Reshaping a minibinder against a CULT domain

A tryptophan on one of the target's strands, with two more tryptophans and a phenylalanine for company, gave this site its aromatic character. The target was a CULT domain-containing protein from Desulfobacterales, and the binder had 86 residues in four helices. Every structure and change in binding here was computed, and none was measured at the bench.

The target sequence: MQRHDHHTTAFTEHSRFPAIIGRVPLRCLKTEIENNLLTPPSAATRTGSEDEKAPEKQEALRCFRCLHPITRREEQTTVNGRHSHVFANPGGMIFEIGCFRGAPGCGHAGSPTLEFTWFDGYAWQVAVCSGCMSHLGWYYTTAGASFYGLILNRLIDAP

The starting binder: NKLQEAFDEFLKGIIEYLSKKFKVSKKVVRKFVLKLEKSGDADLLINMMMTFQQIAKGDKKGYKKNMKKLEKYIKKLEKLFKKYMN

Backbone model:
């Protein structure tokens, strides 16, 4: 029998798209939506100071898309003897990344992994702008050290 | 921490979807996903997750727009995966 209006096959309206929607546990996503998924782990609630990141706006390197403060020039550091590194991904895209000790304006997405790391011994996570979720680079960790490899043309040195 | 958990769960769904659709092992798809995360196409995965969450939230006014976005993202993901398999 071929009743192919979608109302017959799904009593859950959330399953209107292909199996990809049905494979993700919706309870986890609903919880994240209610709990400010885009908020960094240390971000304050709306009842706290709305300007916790404001004191460093003047010397910040900012997100290329939303101008959210990401890091500062004083956080620049060297890894393997260089601040700037040039890498090619499997698709042939070239990235120039800068190494930073800290980037408070970033969130970290996904579990750390060593696979395809550009820095031997460092696991990596995708680093995103905590203001707009734009991809800004990667957060690198090892047992005793960490740093951010940020895509330099995705940072704005705005006054 | 919550972003890490949400993204991990989303990626599990992506891996299962592509594995079943293209009849390849999850291990192969996992390597493809990791390569996307190491590229400028990491935005694709992030935008897909955010769009999926908006749909799951049940906002009826944005539903058509978000479903259209998700269709575009899925088509792009499938195109990239076909290229990876070749």
């Amino acid at each position: 029998m071929q009743r192919h209006d979608h109302h017959t096959t799904a009593f859950t309206e959330h399953s209107r798209f292909p199996a990809i929607i049905g494979r993700v546990p919706l309870r986890c996503l609903k919880t994240e939506i209610e709990n400010n998924l885009l908020t960094p782990p240390s971000a304050a609630t709306r009842t706290g100071s709305e300007d916790e990141k404001a004191p460093e706006k003047q010397e910040a390197l900012r997100c290329f898309r939303c101008l959210h403060p990401i890091t500062r020039r004083e956080e620049q550091t060297t890894v393997n003897g260089r601040h700037s590194h040039v890498f090619a991904n499997p698709g042939g895209m070239i990235f120039e990344i800068g190494c930073f000790r800290g980037a408070p304006g970033c969130g970290h997405a996904g579990s750390p992994t060593l696979e395809f790391t550009w820095f031997d011994g460092y696991a990596w996570q995708v680093a995103v702008c905590s203001g707009c979720m734009s991809h800004l680079g990667w957060y690198y960790t090892t047992a005793g050290a960490s740093f951010y490899g940020l895509i330099l043309n995705r940072l704005i040195d705005a006054p | 921490n919550k972003l890490q958990e949400a993204f991990d769960e989303f990626l599990k769904g992506i891996i299962e979807y592509l594995s079943k659709k293209f009849k390849v092992s999850k291990k192969v798809v996992r390597k493809f996903v990791l390569k996307l995360e190491k590229s400028g196409d990491a935005d694709l995965l992030i935008n897909m997750m955010m769009t999926f969450q908006q749909i799951a939230k049940g906002d009826k006014k944005g539903y058509k727009k978000n479903m259209k976005k998700l269709e575009k993202y899925i088509k792009k993901l499938e195109k990239l995966f076909k290229k990876y398999m070749n």

Each round altered the best design so far, the incumbent, and was compared with it.

We began with glycine in place of the binder's Ser39, a loop residue that grazed the target's Asn89, Phe95, His135 and Trp138. The design ranked better and became the incumbent. Glycine grazed the same residues, while the binder's Lys31 gained a salt bridge to the target's Glu115. Its flexible backbone may have eased the turn between the second and third helices.

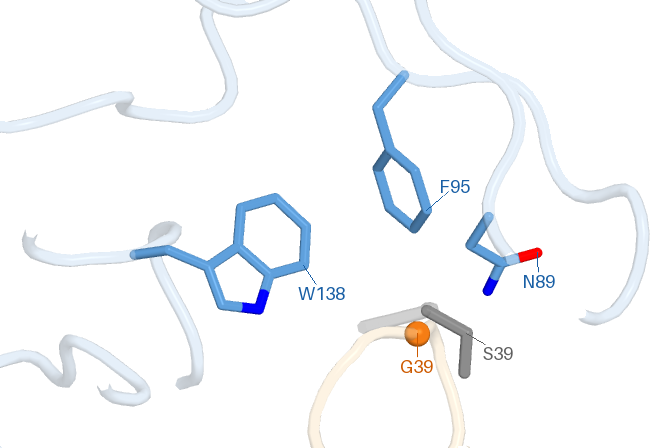
Glycine in place of Ser39 near Asn89, Phe95 and Trp138, with the old side chain gray, the new orange and the target blue. Here and below, any dashes link polar atoms that lie close in one sampled model; some don't hold up in repeat predictions, and the text doesn't count them.

The next round put methionine in place of Lys38 and phenylalanine in place of Leu70. Lys38, on the second helix, lay against the target's Pro90, Phe116, Trp118, Trp124 and Trp138 and hydrogen-bonded to Tyr140; Leu70, on the fourth, touched the target's Phe17. The pair was predicted to bind more tightly and was kept. Met38 retained the packing and traded the Tyr140 bond for a backbone hydrogen bond with Asn89, while Phe70 stayed on Phe17. Sparing the aromatic cluster a buried charge may have helped, but neither substitution was tested alone.

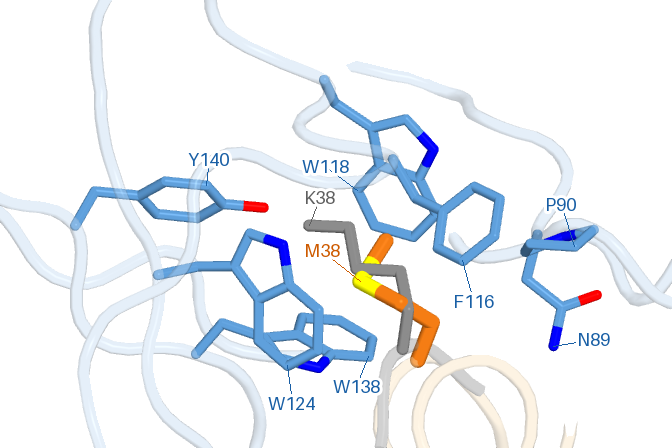
Methionine in place of Lys38 among the target's Phe116, Trp118, Trp124 and Trp138.

Then came phenylalanine in place of Leu3, which nestled from the first helix against the target's Leu37, Gly107, His108, Ala109 and Met133. This was predicted to be severely damaging. No reliable binding arrangement emerged, so we can only infer that the ring fitted poorly where leucine had sat.

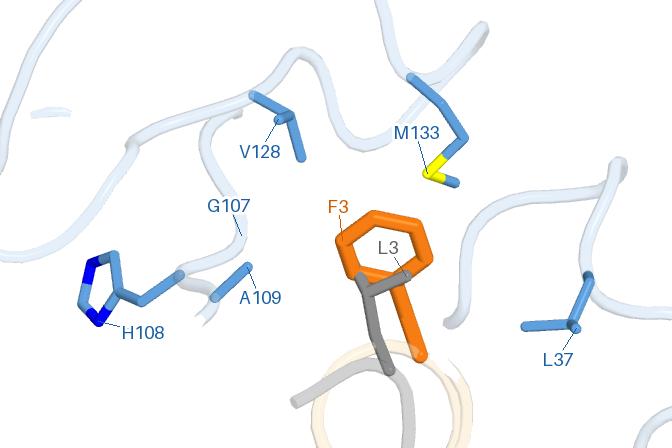
Phenylalanine in place of Leu3 near the target's Leu37, His108, Ala109 and Met133.

Asparagine in place of that same Leu3 followed, with proline in place of Glu37, a second-helix residue that touched the target's Trp124 and Val126 and made a backbone hydrogen bond with Trp138. The design ranked far worse. Again its placement on the target was uncertain. Asparagine could have spoiled a greasy contact, and proline could have distorted the helix; either might have sufficed.

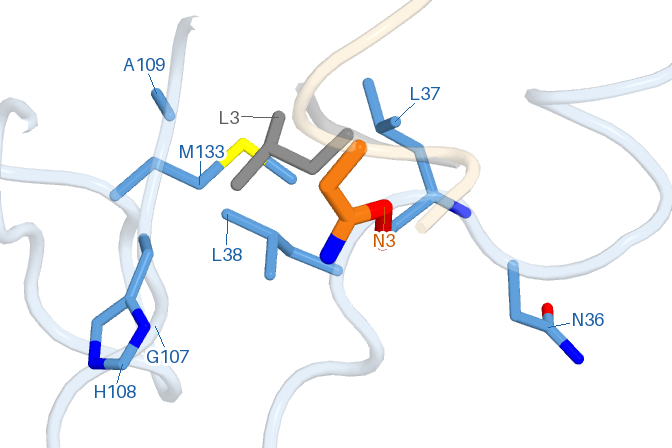
Asparagine in place of Leu3 near the target's Leu37, Ala109 and Met133.

With Glu37 still resting on Trp124 and Val126, the next round tried methionine in its place. The substitution was predicted to stabilize the complex and was carried forward. The contacts were unchanged, including the backbone bond to Trp138, so the likely benefit was an uncharged side chain on a hydrophobic surface.

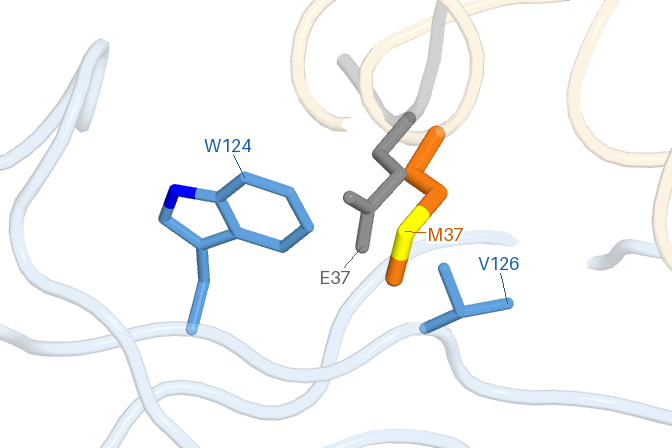
Methionine in place of Glu37 beside the target's Trp124 and Val126.

On the first helix, arginine went in place of Lys2, which only brushed the target's Asn36. The ranking hardly moved, and the incumbent stood. Arginine formed a salt bridge with the target's Glu32, but the binder's Ile74 lost touch with the target's Ile20. An exposed ion pair competes with water and may have been worth little.

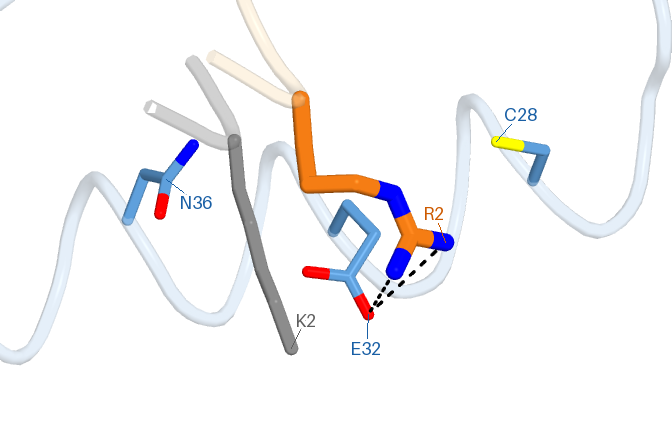
Arginine in place of Lys2 near the target's Glu32 and Asn36.

Nearby we had lysine in place of Gln4, which touched the target's Gly110 and Ser111 and hydrogen-bonded to Gln125. It was predicted to be tolerated, without a gain, and was dropped. Lysine kept the packing and bonded to Ser111 instead, perhaps an even exchange. Ile74 again left Ile20.

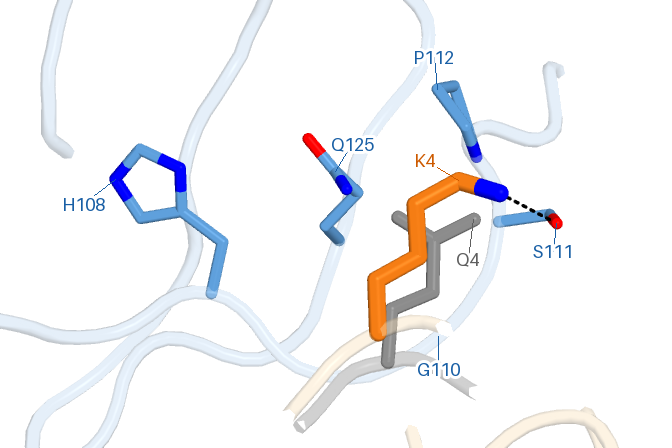
Lysine in place of Gln4 near the target's Gly110, Ser111 and Gln125.

The following round paired leucine in place of Met37, on Trp124 and Val126, with glutamate in place of Ala56, a third-helix residue that touched the target's Lys30 and made a backbone hydrogen bond with it. Predicted binding was about the same, so neither was adopted. Leucine reproduced methionine's contacts, and Glu56 met the target's Leu26. The binder shifted, gaining a contact with Phe17 and losing some with Trp138 and Ile20. Position 37 seemed to accept another hydrophobic residue, at least in this pairing.

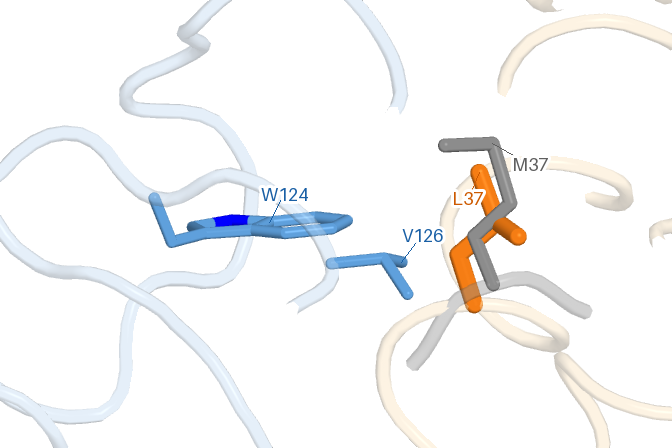
Leucine in place of Met37 beside the target's Trp124 and Val126.

Next was valine in place of Met67, which leaned from the fourth helix onto the target's Phe17. The design ranked level with the incumbent and was set aside. Valine still reached the ring, suggesting that methionine's length was unnecessary, and the binder's Ala56 picked up the target's Leu29.

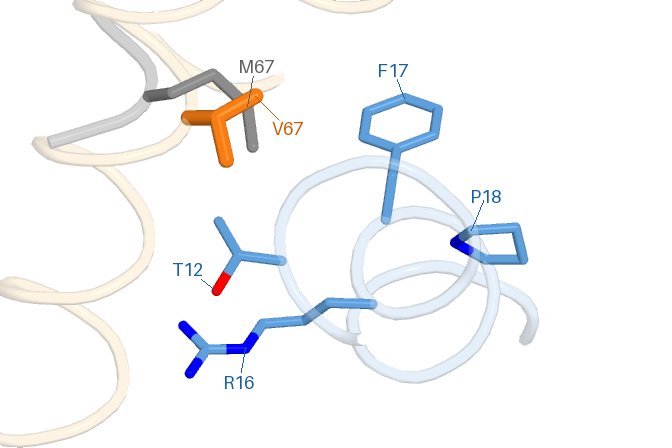
Valine in place of Met67 near the target's Arg16 and Phe17.

Back on the first helix came glutamate in place of Gln4, the partner of Gln125, and lysine in place of Gly13, which had no lasting target contact. Together they were predicted to be neutral and were not kept. Glu4 held Gly110 and the Gln125 bond but let go of Ser111. The binder moved, and Lys13 reached Ile20 as Phe70 and Ile74 left it, so gains and losses may have cancelled.

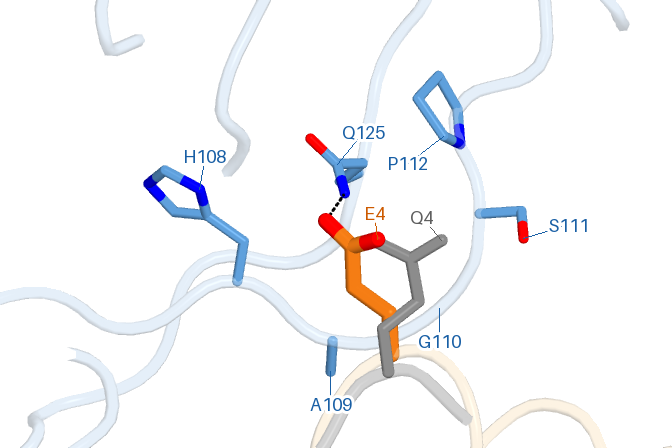
Glutamate in place of Gln4 near the target's Gly110, Ser111 and Gln125.

On the third helix, histidine went in place of Asp43, which hydrogen-bonded to the backbone of the target's His135 and formed a salt bridge with Arg154. This design was predicted to bind more weakly and was discarded. Histidine found no stable partner, and the binder's Leu3 and Gln4 also lost contacts. The small carboxylate probably supplied a geometry and charge that the ring could not.

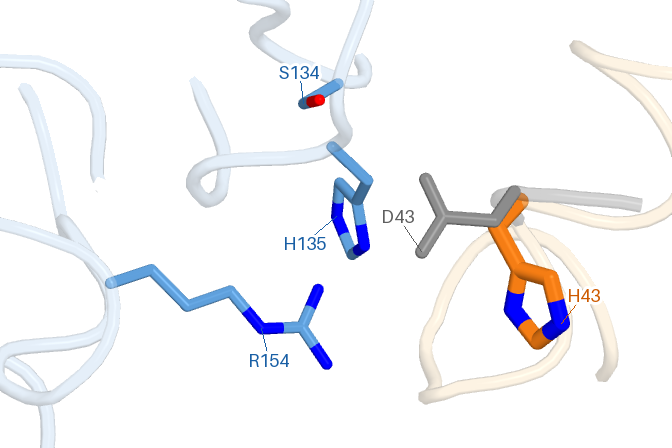
Histidine in place of Asp43 near the target's His135 and Arg154.

Glutamate in place of Gln4, still bonded to Gln125, then returned alongside glutamate in place of the unengaged Gly13. The combination was predicted to be advantageous and became the incumbent. The binder shifted and made the same contact exchanges as the Lys13 version, with Glu13 on Ile20. Only position 13 distinguished the two, so with Glu4 present, glutamate outranked lysine there. The contacts did not explain why, although a negative charge might suit a target helix bearing Arg16 and Arg23.

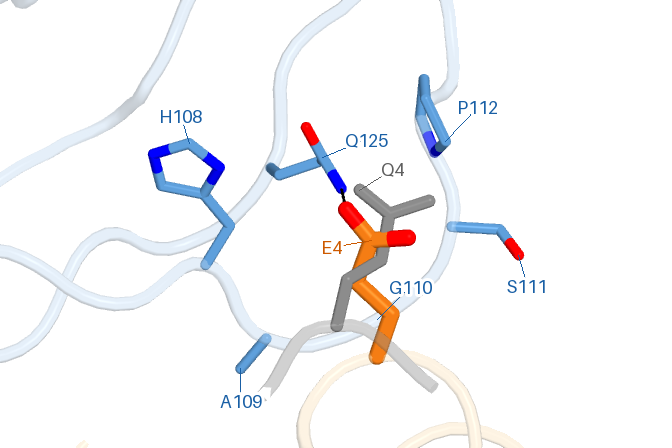
Glutamate in place of Gln4, with the target's Gly110, Ser111 and Gln125.

The next round placed proline in place of Glu4, which touched Gly110 and bonded to Gln125, and aspartate in place of Phe70, on the target's Phe17. They were predicted to destabilize the complex greatly and were rejected. Proline only skimmed the target, the Gln125 bond vanished, and Leu3 lost the target's Gly107. Asp70 still touched Phe17, setting a charge against a nonpolar ring. Either substitution could have been responsible.

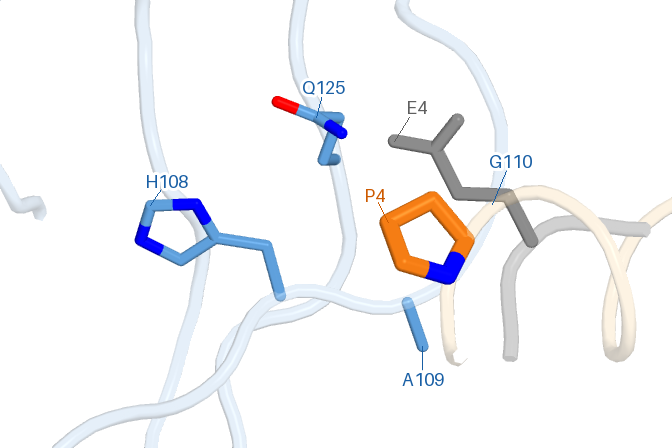
Proline in place of Glu4 near the target's Gly110 and Gln125.

We then had isoleucine in place of Lys35, which lay on the target's Pro90 and Phe116 from the second helix, and glutamate in place of Tyr63, on the fourth helix with no regular target contact. The design ranked better, and both were retained. Ile35 kept Pro90, the binder's Lys31 took up Phe116, and its Met50 reached the target's Leu37. Isoleucine plausibly suited the nonpolar proline, but an indirect contribution from Glu63, which made no lasting contact either, could not be excluded.

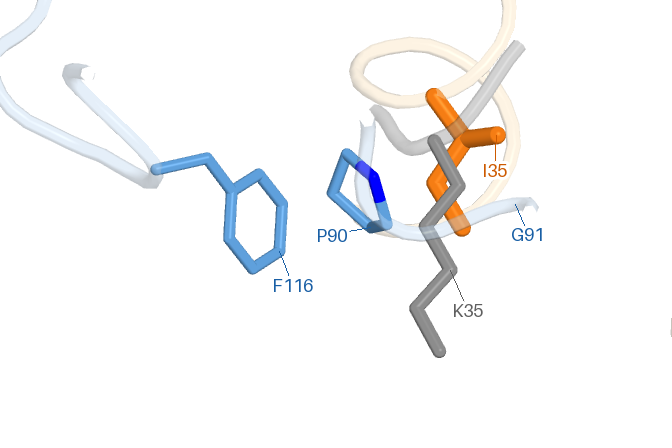
Isoleucine in place of Lys35 near the target's Pro90 and Phe116.

Another round combined phenylalanine in place of Tyr17, on the first helix against the target's Ile20, with glutamate in place of Ala42, on the third against His135. Weaker binding was predicted, and the incumbent stayed. Neither new residue held a target contact, and Met50 lost the target's Leu37. The missing hydroxyl or the larger, charged side chain at 42 may have unsettled the fit.

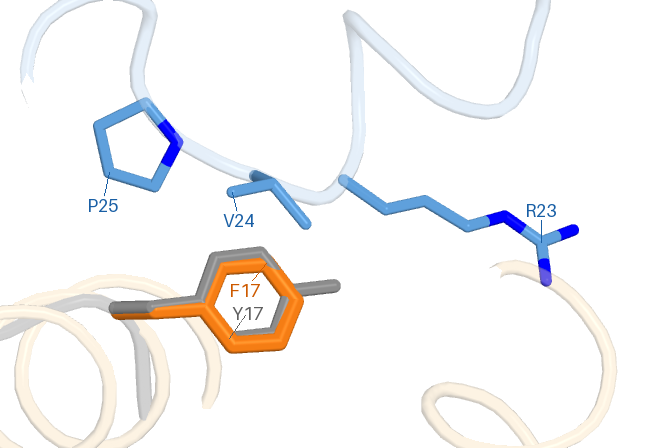
Phenylalanine in place of Tyr17 near the target's Arg23, Val24 and Pro25, with the old binder overlaid on the new pose.

The best design overall was therefore the one that introduced Ile35 and Glu63, and it also carried Glu4, Glu13, Met37, Met38, Gly39 and Phe70. It ranked far better than the start, with a confidently predicted interface.

Its sequence: NKLEEAFDEFLKEIIEYLSKKFKVSKKVVRKFVLILMMGGDADLLINMMMTFQQIAKGDKKGEKKNMKKFEKYIKKLEKLFKKYMN

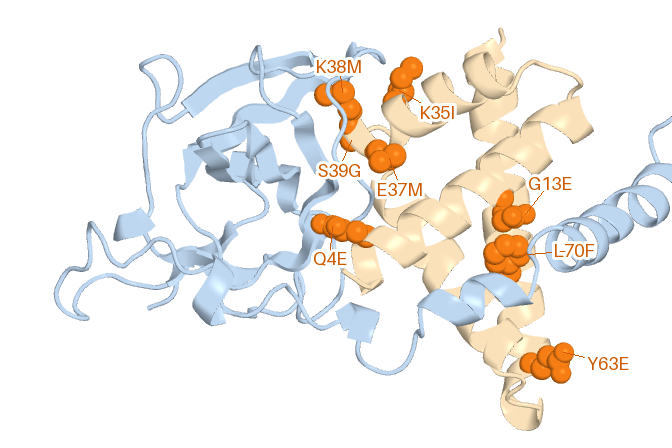
The final complex, with the target pale blue, the binder pale orange and side chains that differ from the start as orange spheres.

What did this target want? The predictions favored uncharged, hydrophobic side chains at binder positions 35, 37 and 38, covering the target's Pro90, Val126 and the aromatic cluster around Trp124, followed by glycine at 39. The evidence was cleanest for 37 and 39, which were changed alone. They also favored keeping leucine at 3 against Ala109 and Met133, and aspartate at 43 for the His135 backbone. On the first helix, they preferred glutamate to lysine at 13, beside a residue at 4 able to hydrogen-bond. The target's Phe17 was best served by hydrophobic residues at 67 and 70, while the binder's Phe7, Asp8, Leu34, Ile46 and Phe52 contributed contacts that were never tested.

The predictions argued against a ring at 3 and histidine at 43. They also disfavored three pairings whose members could not be blamed separately: Asn3 with Pro37, Pro4 with Asp70, and Phe17 with Glu42 in the binder. A new salt bridge at position 2 brought no predicted gain.